The target was an acyl carrier protein with this sequence: MSDDEILERIKKVITNQLGIEPDDIKLESTFFEDLDADSLDIVELILTFEEAFKIDISDEAAAEMTSVQDVFNFVKKIIEEKG

The starting design was a 94-residue minibinder: SPFEDAVALAEAFLRAGVFGADPNKPKEEGAEELRRVAREFLARYRDRPDSPEVRDMVETVEIVLEALDRGDVELLREATRRVLDVGRRLRAQQ

The predicted pose of the binder on its target:
Amino acid sequence: MSDDEILERIKKVITNQLGIEPDDIKLESTFFEDLDADSLDIVELILTFEEAFKIDISDEAAAEMTSVQDVFNFVKKIIEEKG
Amino acid sequence: SPFEDAVALAEAFLRAGVFGADPNKPKEEGAEELRRVAREFLARYRDRPDSPEVRDMVETVEIVLEALDRGDVELLREATRRVLDVGRRLRAQQ
Repeated sequence: MSDDEILERIKKVITNQLGIEPDDIKLESTFFEDLDADSLDIVELILTFEEAFKIDISDEAAAEMTSVQDVFNFVKKIIEEKG
Repeated sequence: SPFEDAVALAEAFLRAGVFGADPNKPKEEGAEELRRVAREFLARYRDRPDSPEVRDMVETVEIVLEALDRGDVELLREATRRVLDVGRRLRAQQ
């Protein structure tokens, strides 16, 4: 899965859950401050990312996922470890 | 408010380690915090459910406590998803 495919899938999840246009979502966007998420949103996003990418996100990783970049880096790392 | 208390539950889920299929979840420390937050929610709302959504959340929180008592990670994850669903309905009513 390419970097572009990973990012597009991440953006689709965020758009579906938070209602933010894909063009307004940047790698550096933070969930709480830039995308106006709350803790309910974060828990749901993490569960949805697990399903979308067929991965397990550890509690430690979930606690450190503050930005779109963090999710991208984690997903890319897991996909590279599988492949 | 019931919505703000639902957000507190979600924060407790993050600390309790309800994500992924890790067989070491929930961790002892996080589970104890989640029990405390869950019991506080019940203390506020069990006898005074102001709405169907609050009643649904009370029932869900009881399942959270059952899952923690049993060490049933799959049940806990299912209850977490329901907390999120009811929490979003509570948000819509603010």

The site lay along a helical stretch of the target, where the greasy side chains of Leu40, Val43, Ile46 and Leu47 sat among the acids Asp38, Asp41, Glu44, Glu50 and Glu51. It continued through a loop containing Asp56 to Asp59 and Ala62. The starting binder covered the hydrophobic strip with helix 1 and the loop after it, while helix 4 supplied Leu84 and a row of arginines facing the acids.

Every structure and binding outcome here was computed, and none was measured. Each variant was built on the best design so far, called the template, and compared with it.

Carrying A10I, the binder was predicted to attach to the target less firmly. Ala10, in helix 1, had rested against the target's Ser39 and Leu40, and with isoleucine there the binder could not be placed reliably. Isoleucine branches right beside the backbone, which may have been awkward in a helix lying so close to the target. The starting design remained the template.

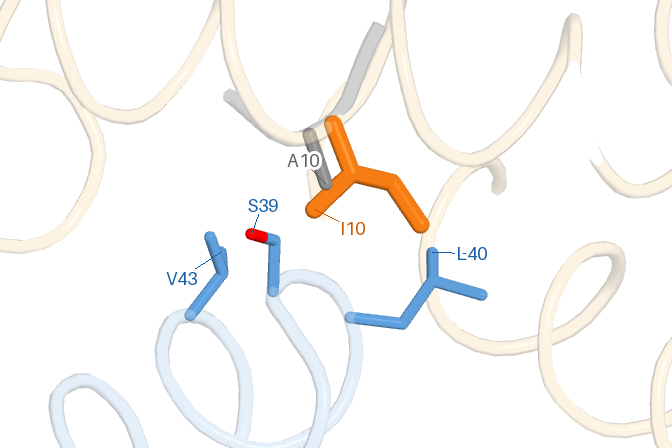
A10I overlaid on the template's pose near the target's Ser39, Leu40 and Val43, with the old side chain gray, the new one orange and target residues blue. Throughout, dashed lines are the polar contacts of just the one model drawn; the text follows the consensus of the predictions, so the two can differ.

With V7W, predicted binding went down. Val7, a turn earlier in helix 1, had leaned on the target's Leu40, but the tryptophan variant had no dependable docking position. A large, rigid indole was probably too much for the space that valine had filled, and Val7 stayed.

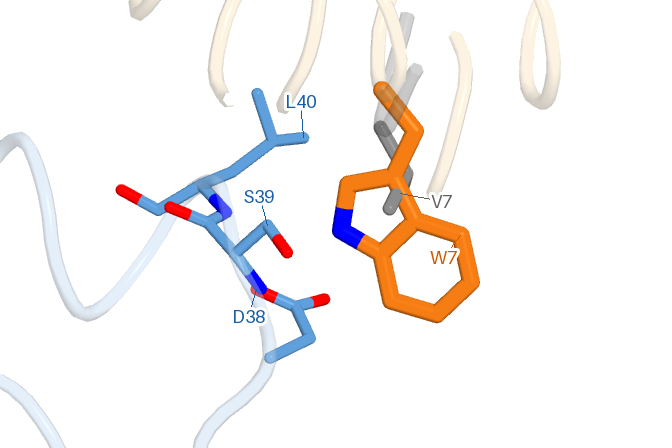
V7W beside the target's Asp38, Ser39 and Leu40.

Once A6Y, G87I and R91Y were made, the modelled interaction was undermined. The binder's Ala6 and Gly87 had only grazed the target's Leu40, while Arg91 in helix 4 had formed salt bridges with Asp38 and Asp41. The variant gave no trustworthy pose and was dropped. Crowding around Leu40 and the loss of a positive charge were both plausible causes.

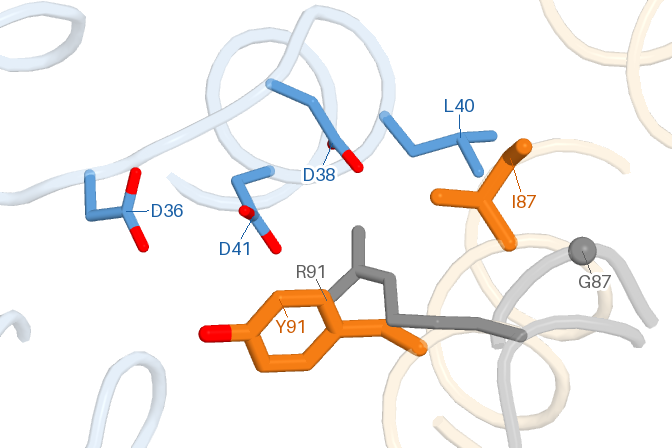
R91Y and G87I overlaid on the template's pose near the target's Asp36, Asp38, Leu40 and Asp41.

In the model, L14R with V73I appeared to leave the binder better at binding the target. Leu14, in helix 1, had touched the target's Ile42 and Val43. Arg14 lay along Ile46 and Leu47 and formed a salt bridge with Asp59, suggesting a good match between a long carbon chain with a charged tip and a greasy patch with an acid beyond it. Residue 73, in helix 4, had no lasting target contact in either form, though its share of the gain could not be separated out.

The pose also shifted. The binder's Ala10 moved from Ser39 and Leu40 to Val43, Glu11 joined it there, Phe19 left Val43, and Arg15 met Asp59. This variant became the template.

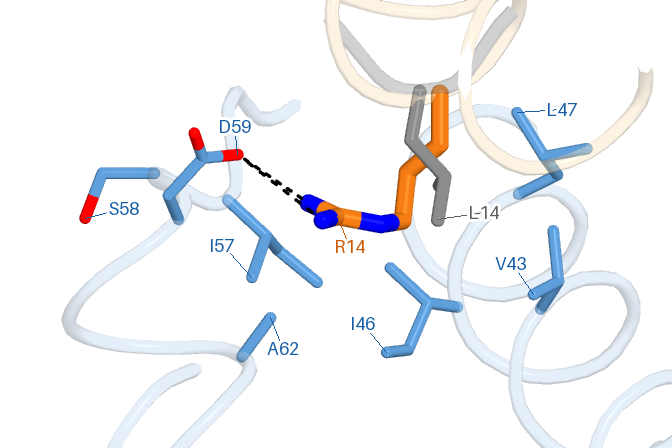
L14R with the earlier binder overlaid on the new pose, near the target's Val43, Ile46, Leu47 and Asp59.

The variant with F3P and R88L was expected to bind much less strongly. The binder's Phe3 had covered the target's Leu40, and Arg88 had paired with Glu44. Proline offered no aromatic face and leucine no charge, so either could have explained why no convincing complex emerged. Neither was kept.

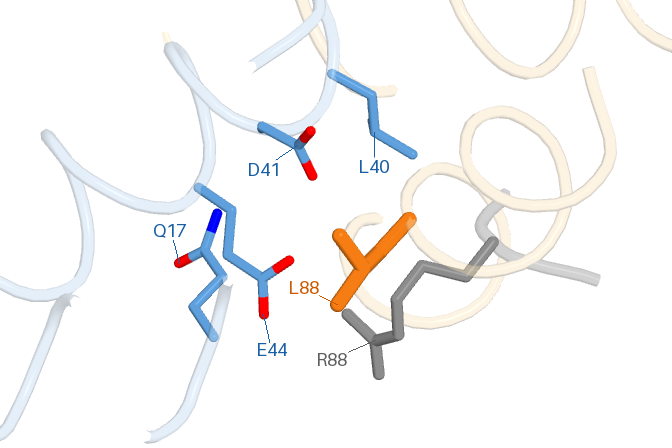
R88L overlaid on the template's pose near the target's Gln17, Leu40, Asp41 and Glu44.

When P26I was made, predicted binding went up. Residue 26, in a binder loop, made no sustained contact with the target as proline or as isoleucine, so the contacts did not explain the gain. Removing proline's backbone constraint might have let the loop settle differently. Ile26 joined the template.

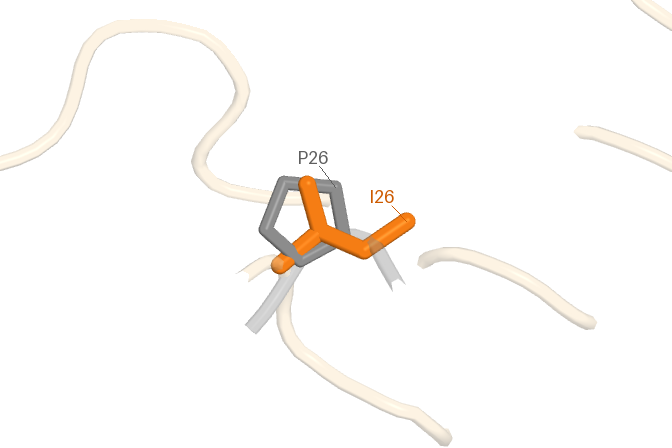
P26I in the binder's loop, with no target residue near enough to be drawn.

Carrying V7L, F19Y and E74K, the binder was predicted to hold on far less firmly. Leu7 kept valine's contacts with the target's Ser39 and Leu40 and added Asp38. In the binder's loop, Phe19 had rested on Leu47 and Glu51, whereas Tyr19 lay against Val43, Ile46, Leu47 and Ala62. Residue 74 stayed out of the interface.

The pose shifted, returning the binder's Ala10 to Ser39 and Leu40 and taking both it and Glu11 off Val43. Arg14 lost Leu47, though it gained a hydrogen bond to the backbone of Ala62. This partial return to the starting arrangement may have cost more than the new contacts were worth, and the template was unchanged.

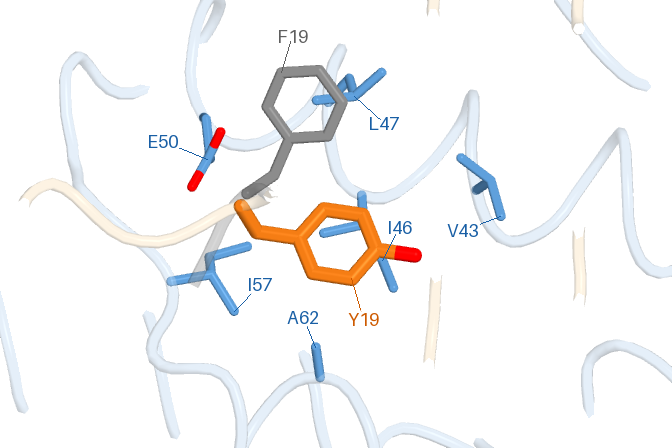
F19Y with the earlier binder overlaid on the new pose, near the target's Val43, Ile46, Leu47 and Ala62.

With A10F and G20Q, computed binding fell sharply. The binder's Ala10 had sat against the target's Val43, and Gly20 had skimmed Glu50, Ile55 and Asp56. The variant could not be docked with any certainty and was set aside. A phenyl ring may have been too bulky at position 10, or the loop may have needed glycine's small size and flexibility.

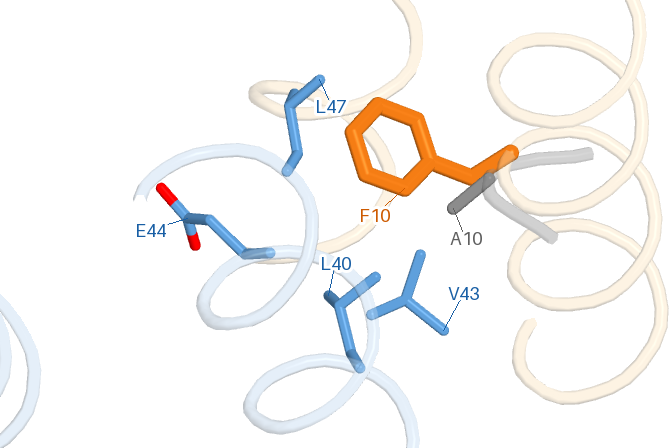
A10F among the target's Leu40, Val43, Glu44 and Leu47.

Once L75A was made, the modelled interaction was roughly preserved. Neither leucine nor alanine at this helix 4 position engaged the target, which fitted the lack of effect. The template kept Leu75.

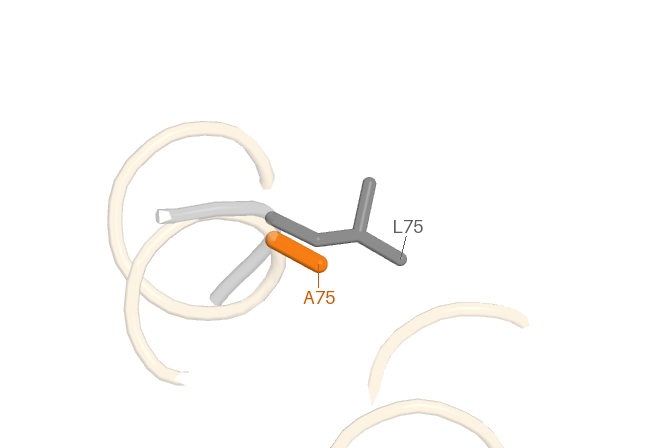
L75A in the binder's helix 4, with no target residue within drawing range.

In the model, A8E, A10L and V83I together appeared to make the binder better at binding. Leu10 touched the target's Val43, as alanine had, and the binder's Arg14 gained a hydrogen bond to the backbone of Ile57. Residues 8 and 83 made no steady contact before or after. Leucine suits helices and may have covered Val43 more fully, but the gain belonged to the set. It did not directly contradict A10I, since isoleucine has a different shape and was tried before the pose shifted. All three substitutions entered the template.

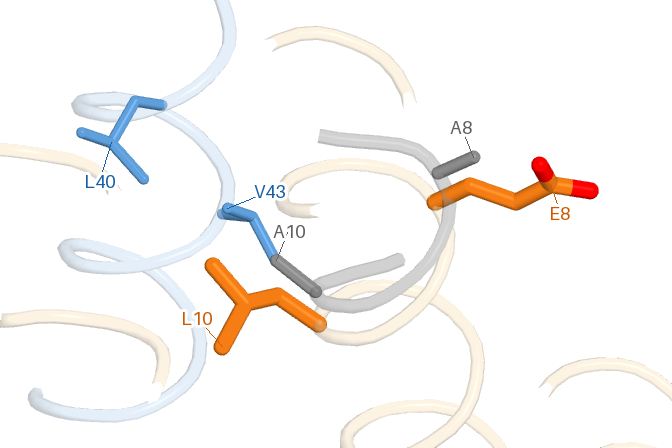
A10L and A8E near the target's Leu40 and Val43.

The variant with L10M, F19K and L84N probably bound less strongly, according to the prediction. Met10 still met the target's Val43. Lys19 kept phenylalanine's contacts with Leu47 and Glu51 and added a backbone-to-backbone hydrogen bond with Glu51. In helix 4, Asn84 stayed against Glu44, as leucine had, and hydrogen-bonded to it. The new bonds perhaps failed to repay the loss of hydrophobic surface at positions 19 and 84, and the variant was not adopted.

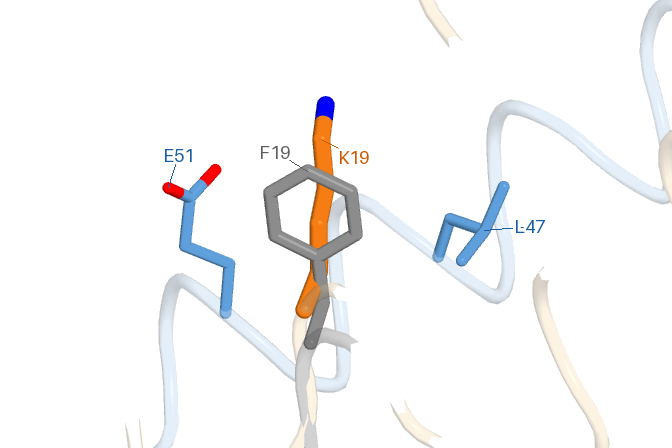
F19K beside the target's Leu47 and Glu51.

When E11I was made, predicted binding stayed about level. The binder's Glu11 had lain against the target's Val43, which isoleucine only brushed. Elsewhere, Arg15 formed a salt bridge with Asp59, and Phe19 made a backbone hydrogen bond with Glu51. These small changes may have cancelled out, and Glu11 stayed.

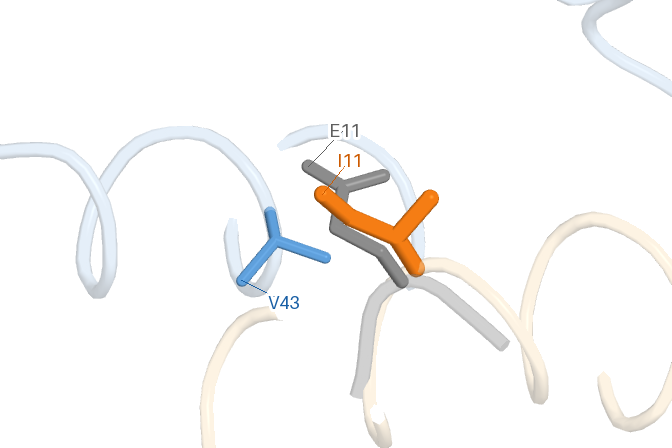
E11I next to the target's Val43.

Carrying F13L and E29G, the binder was predicted to attach more firmly. Neither position 13 in helix 1 nor position 29 in the loop had a persistent target contact, before or after. The binder's Arg88 did come to rest on the target's Leu40, so a subtle adjustment within the binder was a possible cause. Both substitutions were carried forward.

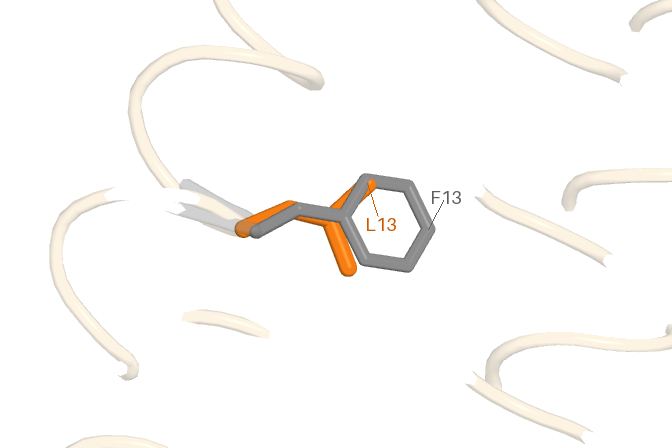
F13L in the binder's helix 1, with no target residue close enough to show.

With F3W and A21K, computed binding dropped steeply. Trp3 sat on the target's Leu40 as phenylalanine had. In the binder's loop, Ala21 had nestled against Ile55 and made a backbone hydrogen bond to Asp56. Lys21 kept that bond but lay against Asp56 instead of Ile55, and Arg14 lost Val43. Extra bulk at either end of the interface may have disturbed the fit, and the pair was discarded.

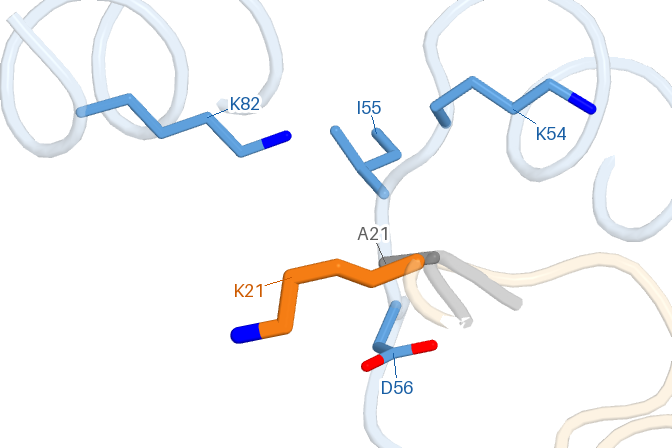
A21K near the target's Lys54, Ile55, Asp56 and Lys82.

Once R14L and A21I were made, the modelled interaction was badly undermined. Leu14 still touched the target's Ile46 and Leu47 but lacked arginine's Val43 contact and its salt bridge with Asp59. Ile21 touched Lys54, giving up Ile55 and the hydrogen bond to Asp56. The binder's Val7 also lost Ser39 and Glu11 lost Val43, though Arg91 gained Leu40. Losing polar anchors in both helix and loop was a likely cause, and the template stood.

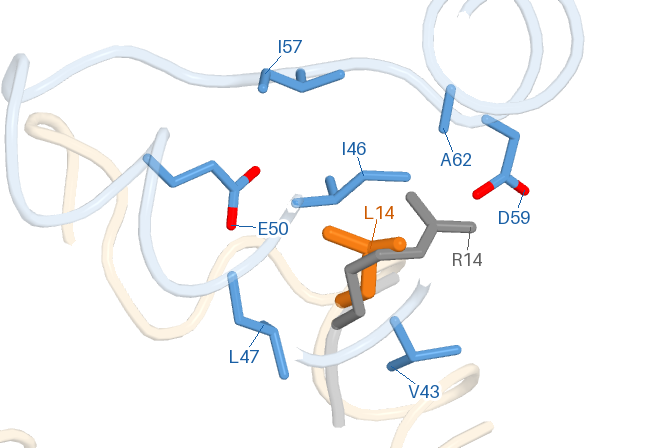
R14L near the target's Val43, Ile46, Leu47 and Asp59.

In the model, E11V with G20H appeared to leave the binder far worse at binding. Val11 made only glancing contact with the target's Val43. His20 pressed against Asp56, which glycine had merely skimmed, and neighboring Ala21 lost both Ile55 and its hydrogen bond to Asp56. Arg14 gained a salt bridge with Glu50 but left Val43. Since the similar E11I had been neutral, suspicion fell mainly on histidine displacing the loop, though it was never tested alone. Neither substitution was retained.

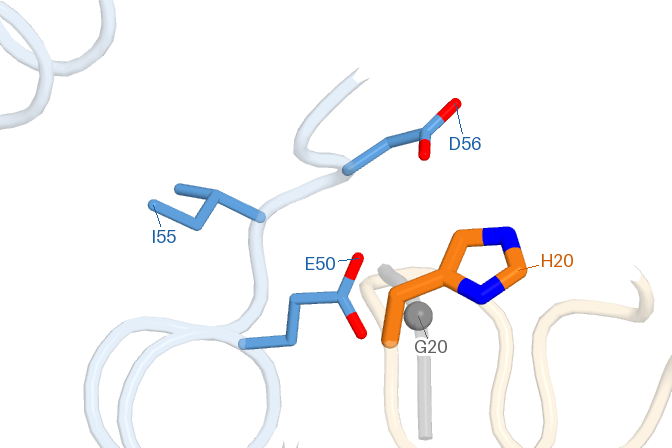
G20H beside the target's Glu50, Ile55 and Asp56.

The variant with R14K and A21T was expected to bind less strongly. Lys14 kept the target's Ile46, Leu47 and the Asp59 salt bridge, and hydrogen-bonded to the backbone of Ile57. However, both it and the binder's Glu11 lost touch with Val43. Thr21 preserved alanine's contacts and added a further hydrogen bond to Asp56. Thinner coverage of Val43 may have outweighed the polar gains, and the template was kept.

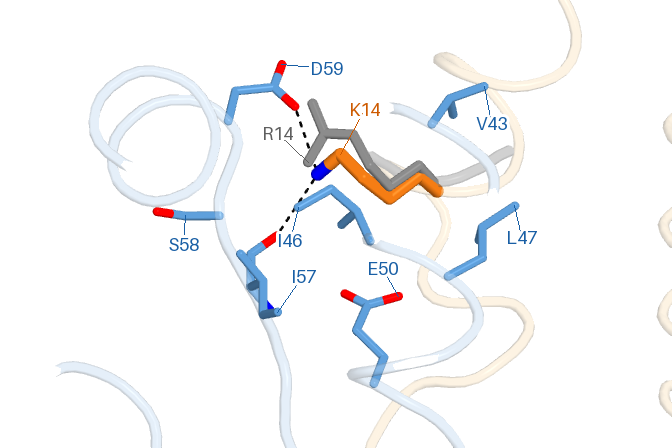
R14K near the target's Val43, Ile46, Leu47, Ile57 and Asp59.

When R14K, A21M and G87L were made, predicted binding went down a long way. This time Lys14 only rested against the target's Asp59, without the salt bridge or arginine's hydrophobic contacts. Met21 scarcely reached Glu50, Ile55 and Asp56 and lacked the backbone hydrogen bond. Leu87 settled on Leu40, but the binder's Val7 lost Ser39 and Leu40, and Glu11 lost Val43. The larger side chains may have propped helix 1 away from the target, and the variant was rejected.

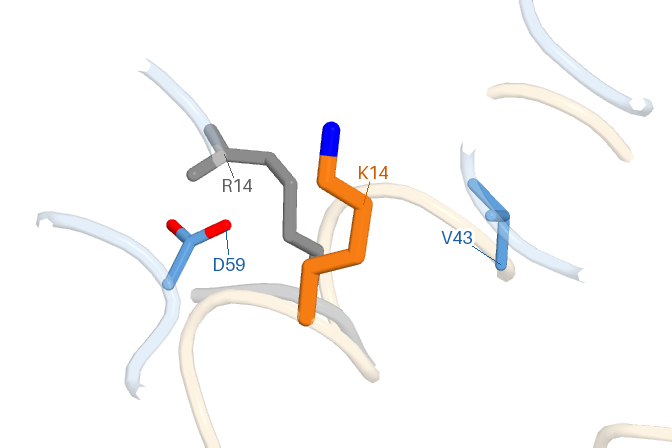
R14K with the earlier binder overlaid on the new pose, near the target's Val43 and Asp59.

The best design overall was the template that emerged from F13L and E29G. It carried A8E, A10L, F13L, L14R, P26I, E29G, V73I and V83I, had a confidently modelled interface, and was predicted to bind far better than the starting design.

Its sequence was: SPFEDAVELLEALRRAGVFGADPNKIKEGGAEELRRVAREFLARYRDRPDSPEVRDMVETVEIVLEALDRGDIELLREATRRILDVGRRLRAQQ

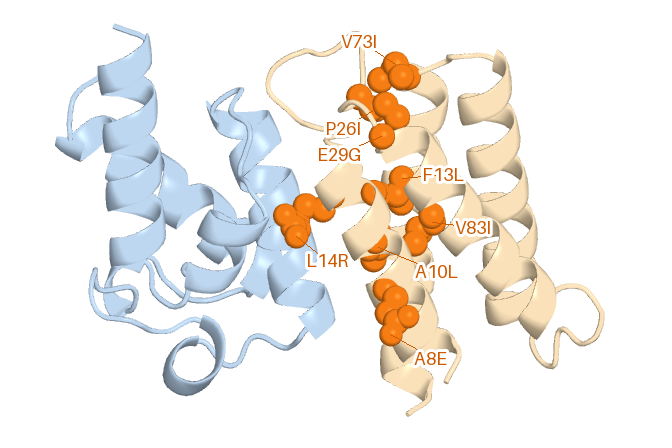
The whole final complex, with the target pale blue, the binder pale orange and side chains that differ from the start as orange spheres.

For this target, the predictions favored a closely fitted hydrophobic center with positive charges around it. In the binder's helix 1, that meant Phe3 and a compact Val7 on the target's Leu40, and Leu10 with Glu11 on Val43, although position 11 also accepted isoleucine. Position 14 did best with arginine, long enough to cross Val43, Ile46 and Leu47 and still pair with Asp59, which Arg15 also touched. In the loop, the favored residues were a hydrophobic Phe19 on Leu47, a glycine at 20, and a small Ala21 whose backbone could reach Asp56. Helix 4 contributed Leu84 against Glu44, and salt bridges from Arg81 to Glu51, Arg88 to Glu44, and Arg91 to Asp38 and Asp41.

The predictions disfavored variants that added bulk at binder positions 7, 20, 21 or 87, put isoleucine or phenylalanine at 10, or replaced the arginines at 14, 88 or 91, though most of that evidence came from combined substitutions. Extra hydrogen bonds did not rescue variants that gave up hydrophobic coverage. Positions outside the interface were also worth exploring, since changes such as P26I improved predicted binding without touching the target.